Client: My target is a type II toxin-antitoxin system RelE/ParE family toxin from Haloarcula: MADVLLAESATDELASFQPDIEQRIRDKLKQAGENPDHYLERLQGRETFKLKIGREYRAEIDWDKNEPVLRVLRIGHRDGFYDS

The starting binder is this nanobody: EVQVVESGGGLVQPGGSLRLSCAASGFTFSFSDLDVGWYRQAPGNQHERVAIILSNGRTFYPDSVKGRFTISRDNAKNTGYLQMNSLKSEDTAVYYCATIYNRSAVDPDIYWGQGTQVTVSS

Co-folded model of the target and the binder:
């Protein structure tokens, strides 16, 4: 089981959602911390991972498999999520 | 021990204004590292977040209060504020301040005040 930590930008993004959506995102992040290999998908061309949160939302996560920590870098709506 | 104390509630006519204050003390962290949120609950309803101001100063509001409520903070005084304008009868609720240490994505530390009653009635 890995700890799940928010980067500053992810904290901003999480605060922008309605409370029910925020809670669903936090619940999914908890599931990812309990079983990262099941939920996280490596992103093409990046050192980071994607987490699907329902049909509409995504999180980008920095995870070293040797570390019991998931670092949530950003959270957003699926459309335009990877425009960085 | 952490303490969060609201003030500024009361009875006001529709269209009126109130300013709520949220005084915080007893943290091992700096107040500037905390987010401050205002929540309200009317009897029989689920609670609603009506404003939040992050440690970085960014603010967020639901559509129900956007344009009428303004959250702010004074980090030197360890105090958050909620300015409520153009008040409506549906704004009647107990208002709670929360200070939030949001390091954990799944289990943030939240410190609640006792609540202050706001009643909007003709």
């Amino acid at each position: 089981m890995a700890d799940v930590l928010l980067a500053e930008s992810a904290t901003d993004e999480l605060a922008s959602f309605q409370p029910d959506i925020e809670q669903r995102i936090r619940d999914k992040l908890k599931q990812a911390g309990e079983n990262p290999d099941h939920y996280l998908e490596r992103l093409q061309g990046r050192e980071t991972f994607k987490l699907k949160i329902g049909r509409e939302y995504r999180a980008e996560i920095d995870w070293d498999k040797n570390e019991p920590v998931l670092r949530v870098l950003r959270i957003g709506h699926r459309d335009g999520f990877y425009d960085s | 021990e952490v303490q969060v104390v609201e003030s500024g509630g009361g009875l006001v006519q529709p269209g009126g204004s109130l300013r709520l204050s949220c005084a915080a003390s007893g943290f091992t962290f700096s107040f500037s590292d905390l987010d401050v949120g205002w929540y309200r609950q009317a009897p029989g309803n689920q609670h609603e977040r009506v404003a939040i101001i992050l440690s970085n100063g960014r603010t967020f509001y639901p559509d129900s209060v956007k344009g009428r409520f303004t959250i702010s903070r004074d980090n030197a005084k360890n105090t958050g504020y909620l300015q409520m304008n153009s008040l409506k009868s549906e704004d009647t609720a107990v208002y709670y301040c929360a200070t939030i240490y949001n390091r954990s994505a799944v289990d943030p530390d939240i410190y609640w005040g006792q609540g202050t009653q706001v009643t909007v009635s003709s």

Where do they meet?

Consultant: The target site is mostly helical, comprising T11, D12, L14, A15, S16, P19, E22, R26, L29 and K30, with strand residues V4 and L6 and loop residues F17 and Q18. The binder approaches with CDR2, CDR3 and framework R49. Numbering runs sequentially along each chain, without an antibody scheme. Structures and outcomes alike are computed, so a prediction, not an assay, decides each verdict.

Client: In CDR3, N102 hydrogen-bonds to target R26. Is N102L predicted to improve on the starting design, our incumbent?

Consultant: No, it is a step backward, and the mutant cannot be placed reliably on the target. Leucine's side chain cannot make that bond, but its shape may also simply suit the loop poorly.

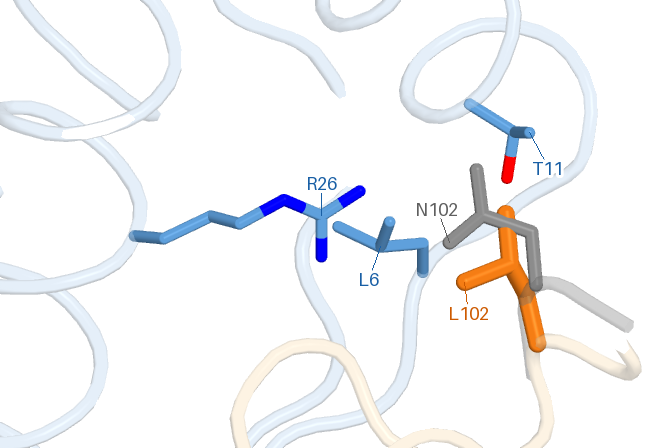
N102L near target L6, T11 and R26, with the old side chain gray, the new one orange and target residues blue. In every panel, a dashed line is a polar contact in that particular model; only those that persist from model to model count as bonds in the text.

Client: L54 in CDR2 rests against target D12 and A15. After L54H, how does binding compare with the incumbent's?

Consultant: It is predicted to be worse, with no dependable bound structure. A polar ring may be a poor replacement for leucine against the methyl group of A15.

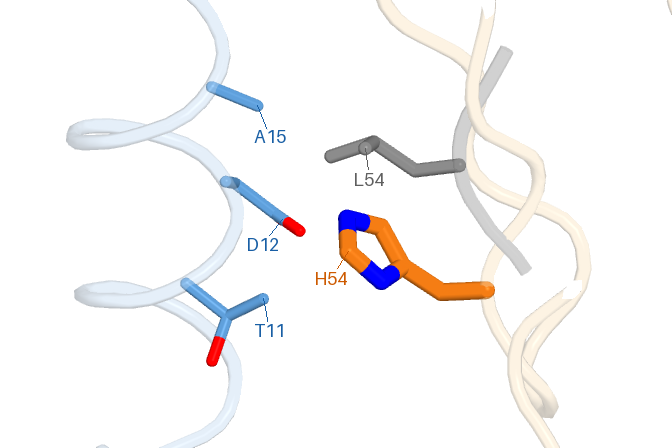
L54H beside target T11, D12 and A15.

Client: I52 in CDR2 only grazes target A15. Would I52Y bind more weakly or more strongly?

Consultant: Probably neither; the predictions are roughly equal. Tyrosine packs against A15, while binder L54 loses that contact. Framework Y39 gains packing on target P19, and framework R49 adds backbone-mediated hydrogen bonds with target L14 and Q18. The gains and the loss may cancel, and I52 stays.

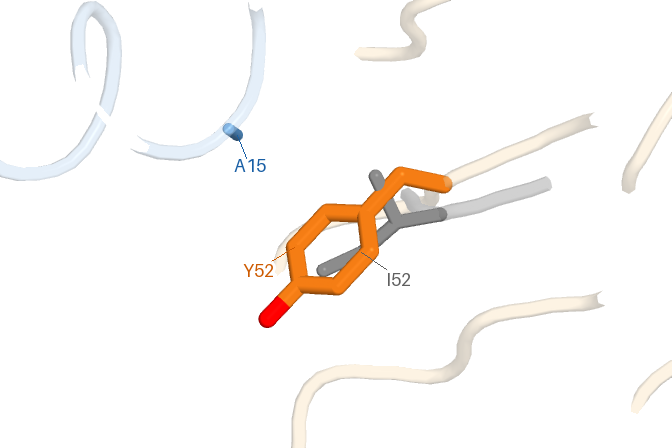
I52Y beside target A15.

Client: V106 in CDR3 sits against target V4, L29 and K30. Is V106Y a predicted improvement?

Consultant: No, it is about level, so valine stays. Tyrosine keeps V4 and K30 but trades L29 for target M1, which suggests the ring finds room toward the target's N-terminus in this design.

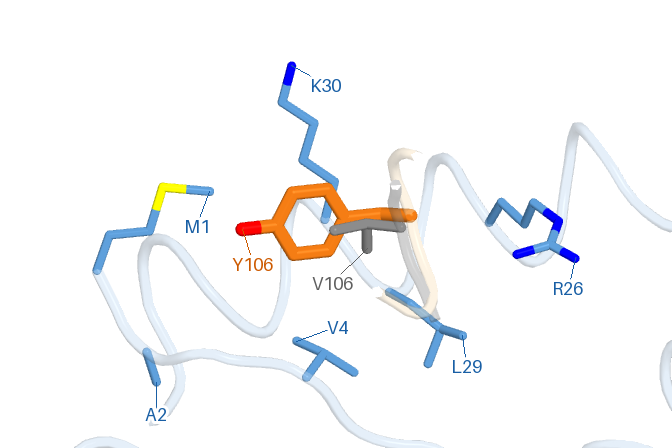
V106Y among target M1, V4, L29 and K30.

Client: N102T replaces the CDR3 asparagine that bonds to target R26. How does this mutant compare?

Consultant: It is expected to bind worse than the incumbent, and its placement is uncertain. Polarity alone is apparently not enough here; threonine's branching near the backbone may favor a different loop shape.

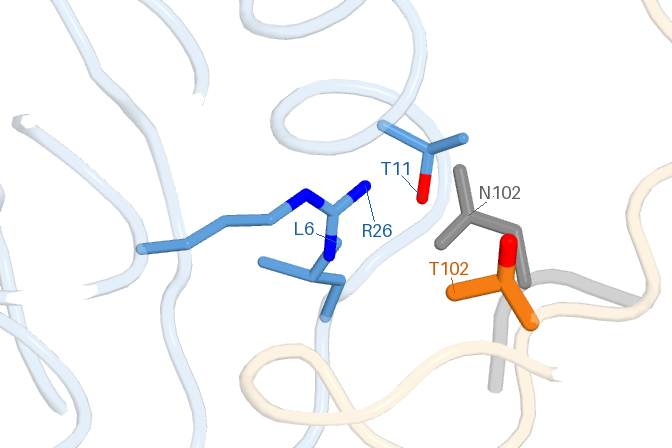
N102T near target L6, T11 and R26.

Client: F60 in CDR2 lies against target A15 and S16. Would F60Y weaken or strengthen binding?

Consultant: Probably neither, as modelled. Tyrosine keeps both contacts and adds target D12, while binder R49 picks up packing on A15. The extra hydroxyl seems tolerated without being useful, so F60 stays.

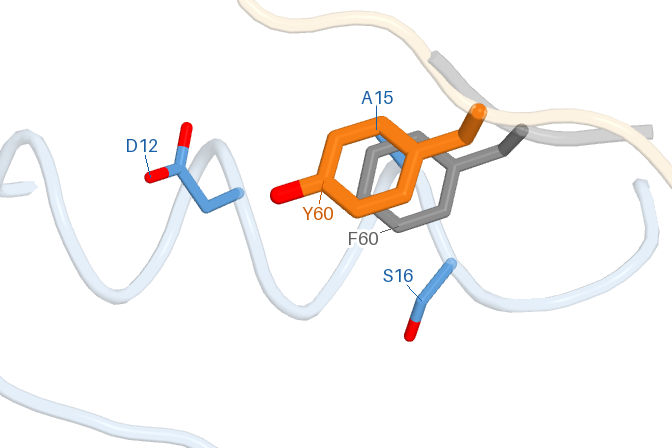
F60Y beside target D12, A15 and S16.

Client: Back at binder I52, with its faint touch on target A15, is I52L predicted to beat the incumbent?

Consultant: No, it falls behind and has no trustworthy pose. Leucine is the same size as isoleucine, and the larger tyrosine is tolerated, so bulk is an unlikely cause. The contacts do not explain this result.

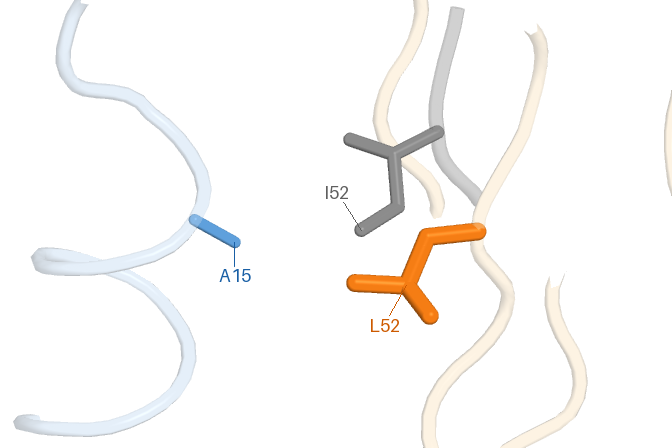
I52L beside target A15.

Client: R103 in CDR3 makes a backbone-to-backbone hydrogen bond with target L6. Following R103H, how does the binder compare?

Consultant: It is predicted to bind far better and becomes the incumbent. Histidine itself has no stable target contact, but binder Y39 now packs against target P19, and binder R49 gains a backbone hydrogen bond with target Q18. The benefit is probably indirect, perhaps through loop shape or less positive charge near target R26. Both new contacts also appear with I52Y, so they are unlikely to be the whole explanation.

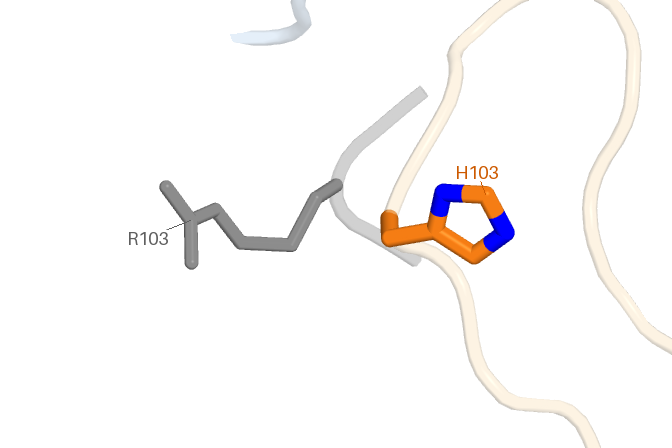
R103H, with no target residue close enough to be drawn.

Client: In this incumbent, CDR2's R58 forms salt bridges with target E8 and D12 and packs against D12. Would R58K bind more weakly or more strongly?

Consultant: Most likely neither; predicted binding is about equal. Lysine preserves both bridges and the packing, suggesting that either long, positive side chain suits this acidic patch. R58 stays.

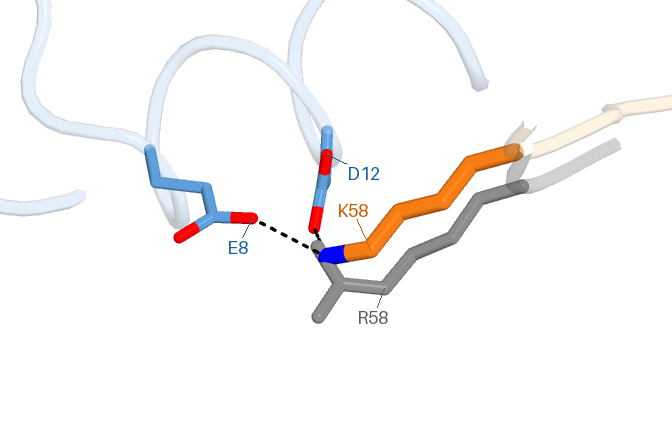
R58K facing target E8 and D12.

Client: Binder L54 still contacts target D12 and A15. Is L54I expected to be an improvement?

Consultant: No, it is a step back. Isoleucine only brushes those residues, and binder N56 loses a hydrogen bond to target E8. Moving the branch toward the backbone probably spoils the fit against the helix.

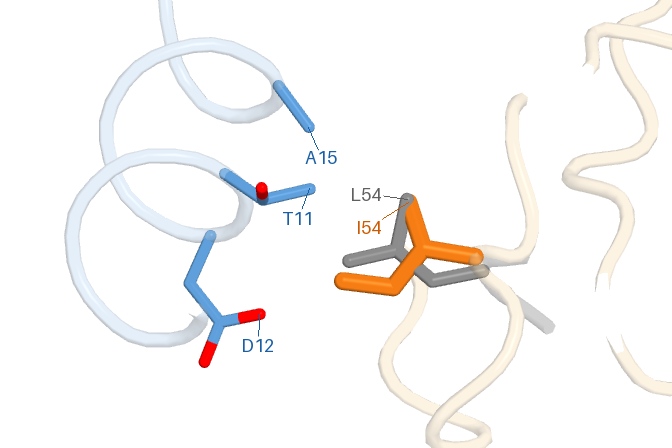
L54I beside target T11, D12 and A15.

Client: R58G removes the binder side chain that pairs with target E8 and D12. How does that compare?

Consultant: Predicted binding is far worse, and no reliable pose emerges. Since lysine is tolerated, the lost positive charge is a likely cause, though glycine also removes packing and loosens the backbone.

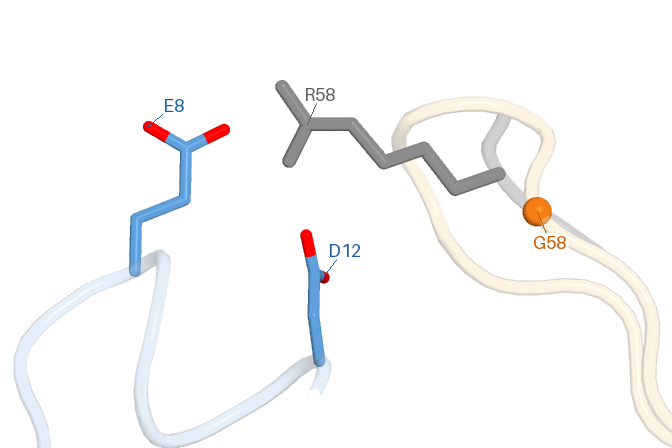
R58G facing target E8 and D12.

Client: Would L54F, replacing the binder leucine on target D12 and A15, be weaker or stronger than the incumbent?

Consultant: Weaker, most likely, according to the prediction. Phenylalanine contacts target T11 instead. Together with histidine and isoleucine, this suggests the spot needs leucine's particular shape as well as its hydrophobicity.

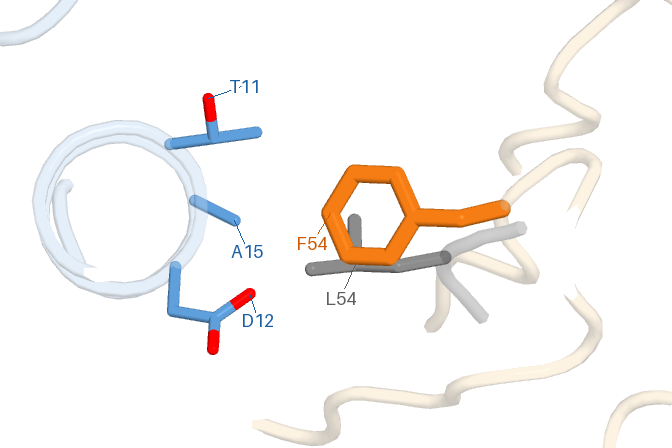
L54F beside target T11, D12 and A15.

Client: A105 in CDR3 packs along target V4, L5 and L6, with backbone hydrogen bonds to V4 and R26. Is A105D predicted to help?

Consultant: No, it does worse. Aspartate only skims all four residues. Its binder neighbors rearrange: S104 trades a backbone bond with target R26 for one with L6, while V106 gains a backbone bond and packing with R26. A charged group is probably hard to bury where a methyl meets the hydrophobic strand.

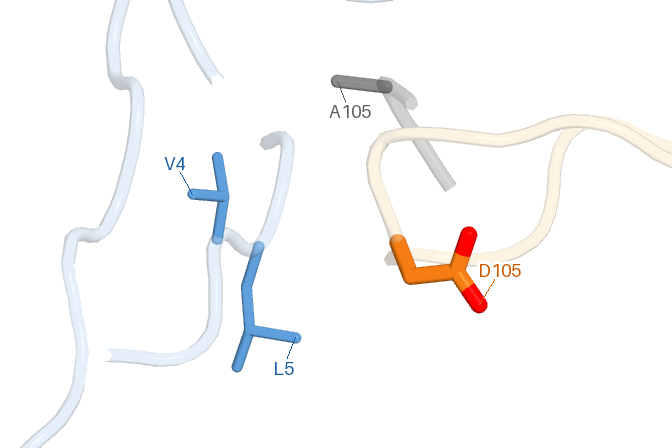
A105D near target V4 and L5, with the old binder laid onto the new pose.

Client: Binder N102 still hydrogen-bonds to target R26. After N102P, how does the mutant compare?

Consultant: It is predicted to bind better, so N102P joins R103H in the incumbent. Proline makes no persistent target contact, and three hydrogen bonds disappear elsewhere: binder N56 to target E8, binder S104 to target R26, and binder A105 to target V4. Contacts therefore do not explain the gain. Proline may hold CDR3 in a useful shape that leucine and threonine do not, although those mutants also lack R103H.

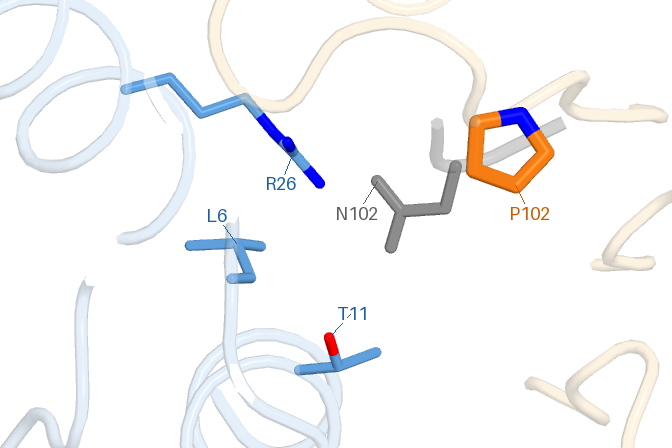
N102P near target L6, T11 and R26.

Client: Binder V106 remains against target V4, L29 and K30. On this incumbent, would V106Y bind more weakly or more strongly?

Consultant: Far more weakly, the prediction says, with no credible bound arrangement. The same substitution is neutral in the starting design. With N102P/R103H present, the loop may have less freedom to accommodate a large ring.

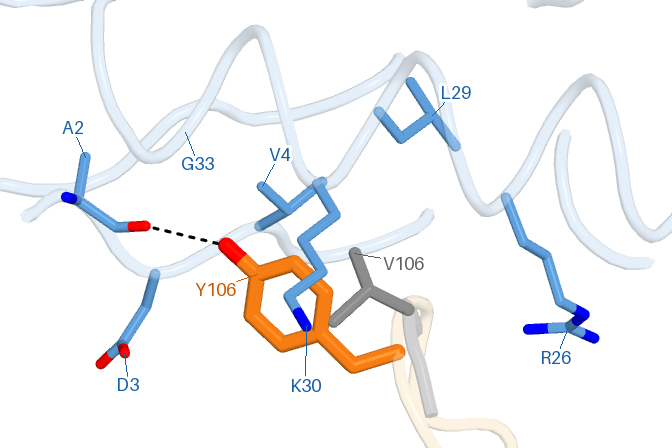
V106Y among target V4, R26, L29, K30 and G33.

Client: N56 in CDR2 now hardly reaches target E8. Is N56S a predicted improvement?

Consultant: Yes, and it is carried forward, making the incumbent N56S/N102P/R103H. Serine has no lasting target contact, so there is no new interaction to credit. A smaller polar residue may let CDR2 settle more comfortably.

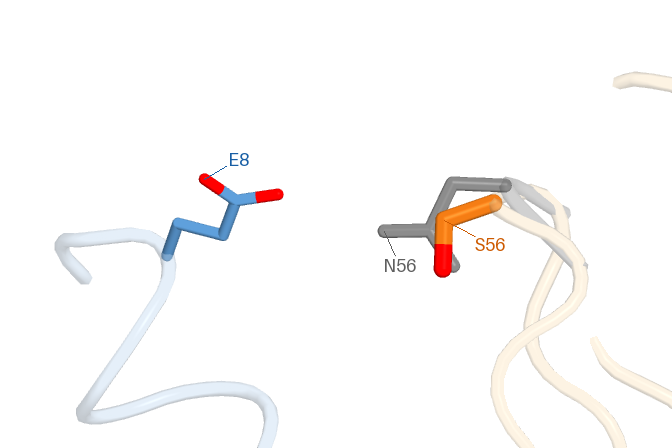
N56S near target E8.

Client: Binder I52 still makes only glancing contact with target A15. Following I52W, how does binding compare?

Consultant: It is computed to be far worse, and the mutant has no convincing pose. Tryptophan may crowd the helix. Size cannot be the whole story at this position, given that tyrosine is neutral and leucine worse in the starting design.

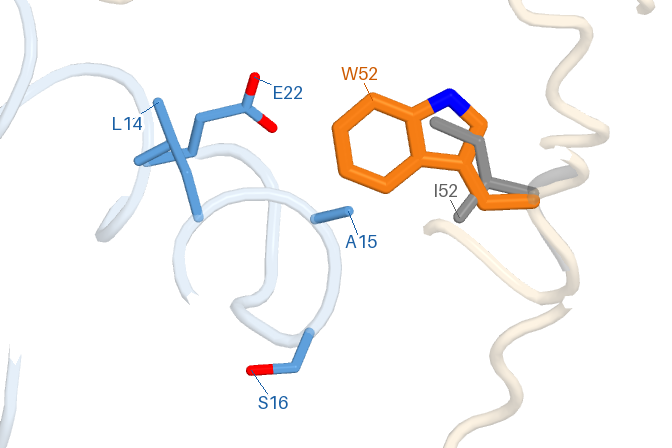
I52W near target L14, A15, S16 and E22, with the mutant laid onto the earlier design's pose.

Client: What about V106F, at the binder valine nestled against target V4, L29 and K30? Weaker or stronger?

Consultant: Much weaker is the expectation, and the complex cannot be modelled with confidence. Phenylalanine lacks tyrosine's hydroxyl, so ring bulk is the likelier problem in this version of CDR3.

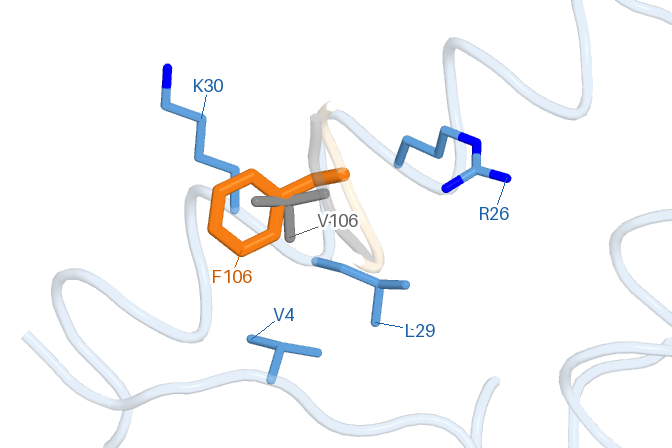
V106F among target V4, R26, L29 and K30.

Client: Binder F60 now covers target D12, A15 and S16. Is F60N predicted to improve on the incumbent?

Consultant: No, they are roughly equal, and F60 stays. Asparagine retains A15 and S16 but not D12, and binder L54 loses its packing on A15. An aromatic ring appears dispensable here.

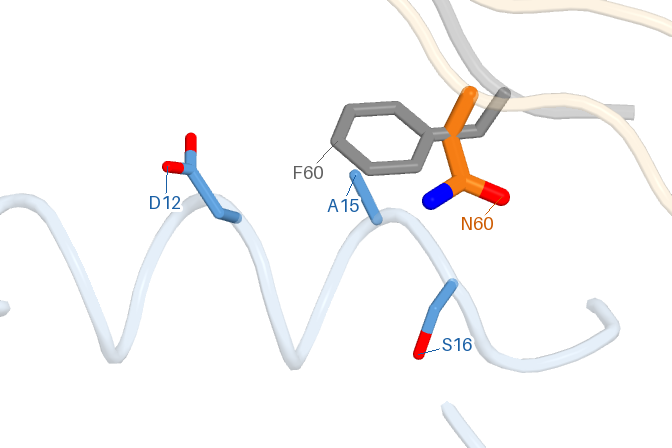
F60N beside target D12, A15 and S16.

Client: Which design ranks highest overall?

Consultant: N56S/N102P/R103H, which has a confidently modelled interface and is predicted to bind far better than the start. Its sequence is: EVQVVESGGGLVQPGGSLRLSCAASGFTFSFSDLDVGWYRQAPGNQHERVAIILSSGRTFYPDSVKGRFTISRDNAKNTGYLQMNSLKSEDTAVYYCATIYPHSAVDPDIYWGQGTQVTVSS

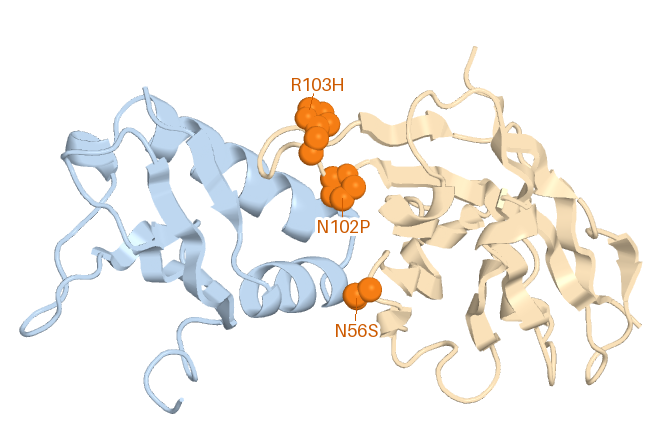
The whole final complex, with the target pale blue, the binder pale orange and the side chains that differ from the start as orange spheres.

Client: What does this target want from a binder?

Consultant: In CDR2, the predictions favor arginine or lysine at 58 against target D12, and leucine at 54 against target A15. Position 60 accepts phenylalanine, tyrosine or asparagine. In CDR3, they favor small nonpolar side chains: alanine at 105 against target V4 and L6, and valine at 106 against target V4, L29 and K30.

Three other binder residues support the modelled interface, though no substitution tests them. R49 forms a salt bridge with target E22 and hydrogen bonds to the backbone of target A15 and F17, Y39 lies on target P19, and P108 rests against target R26.

The predicted gains come from binder S56, P102 and H103, none of which holds a steady target contact, so they may work by shaping the loops. The predictions disfavor glycine at 58, aspartate at 105, leucine or threonine at 102, leucine or tryptophan at 52, and histidine, isoleucine or phenylalanine at 54. They also disfavor tyrosine or phenylalanine at 106 once N102P/R103H is present, so a substitution tolerated in one design needs checking again when its loop changes.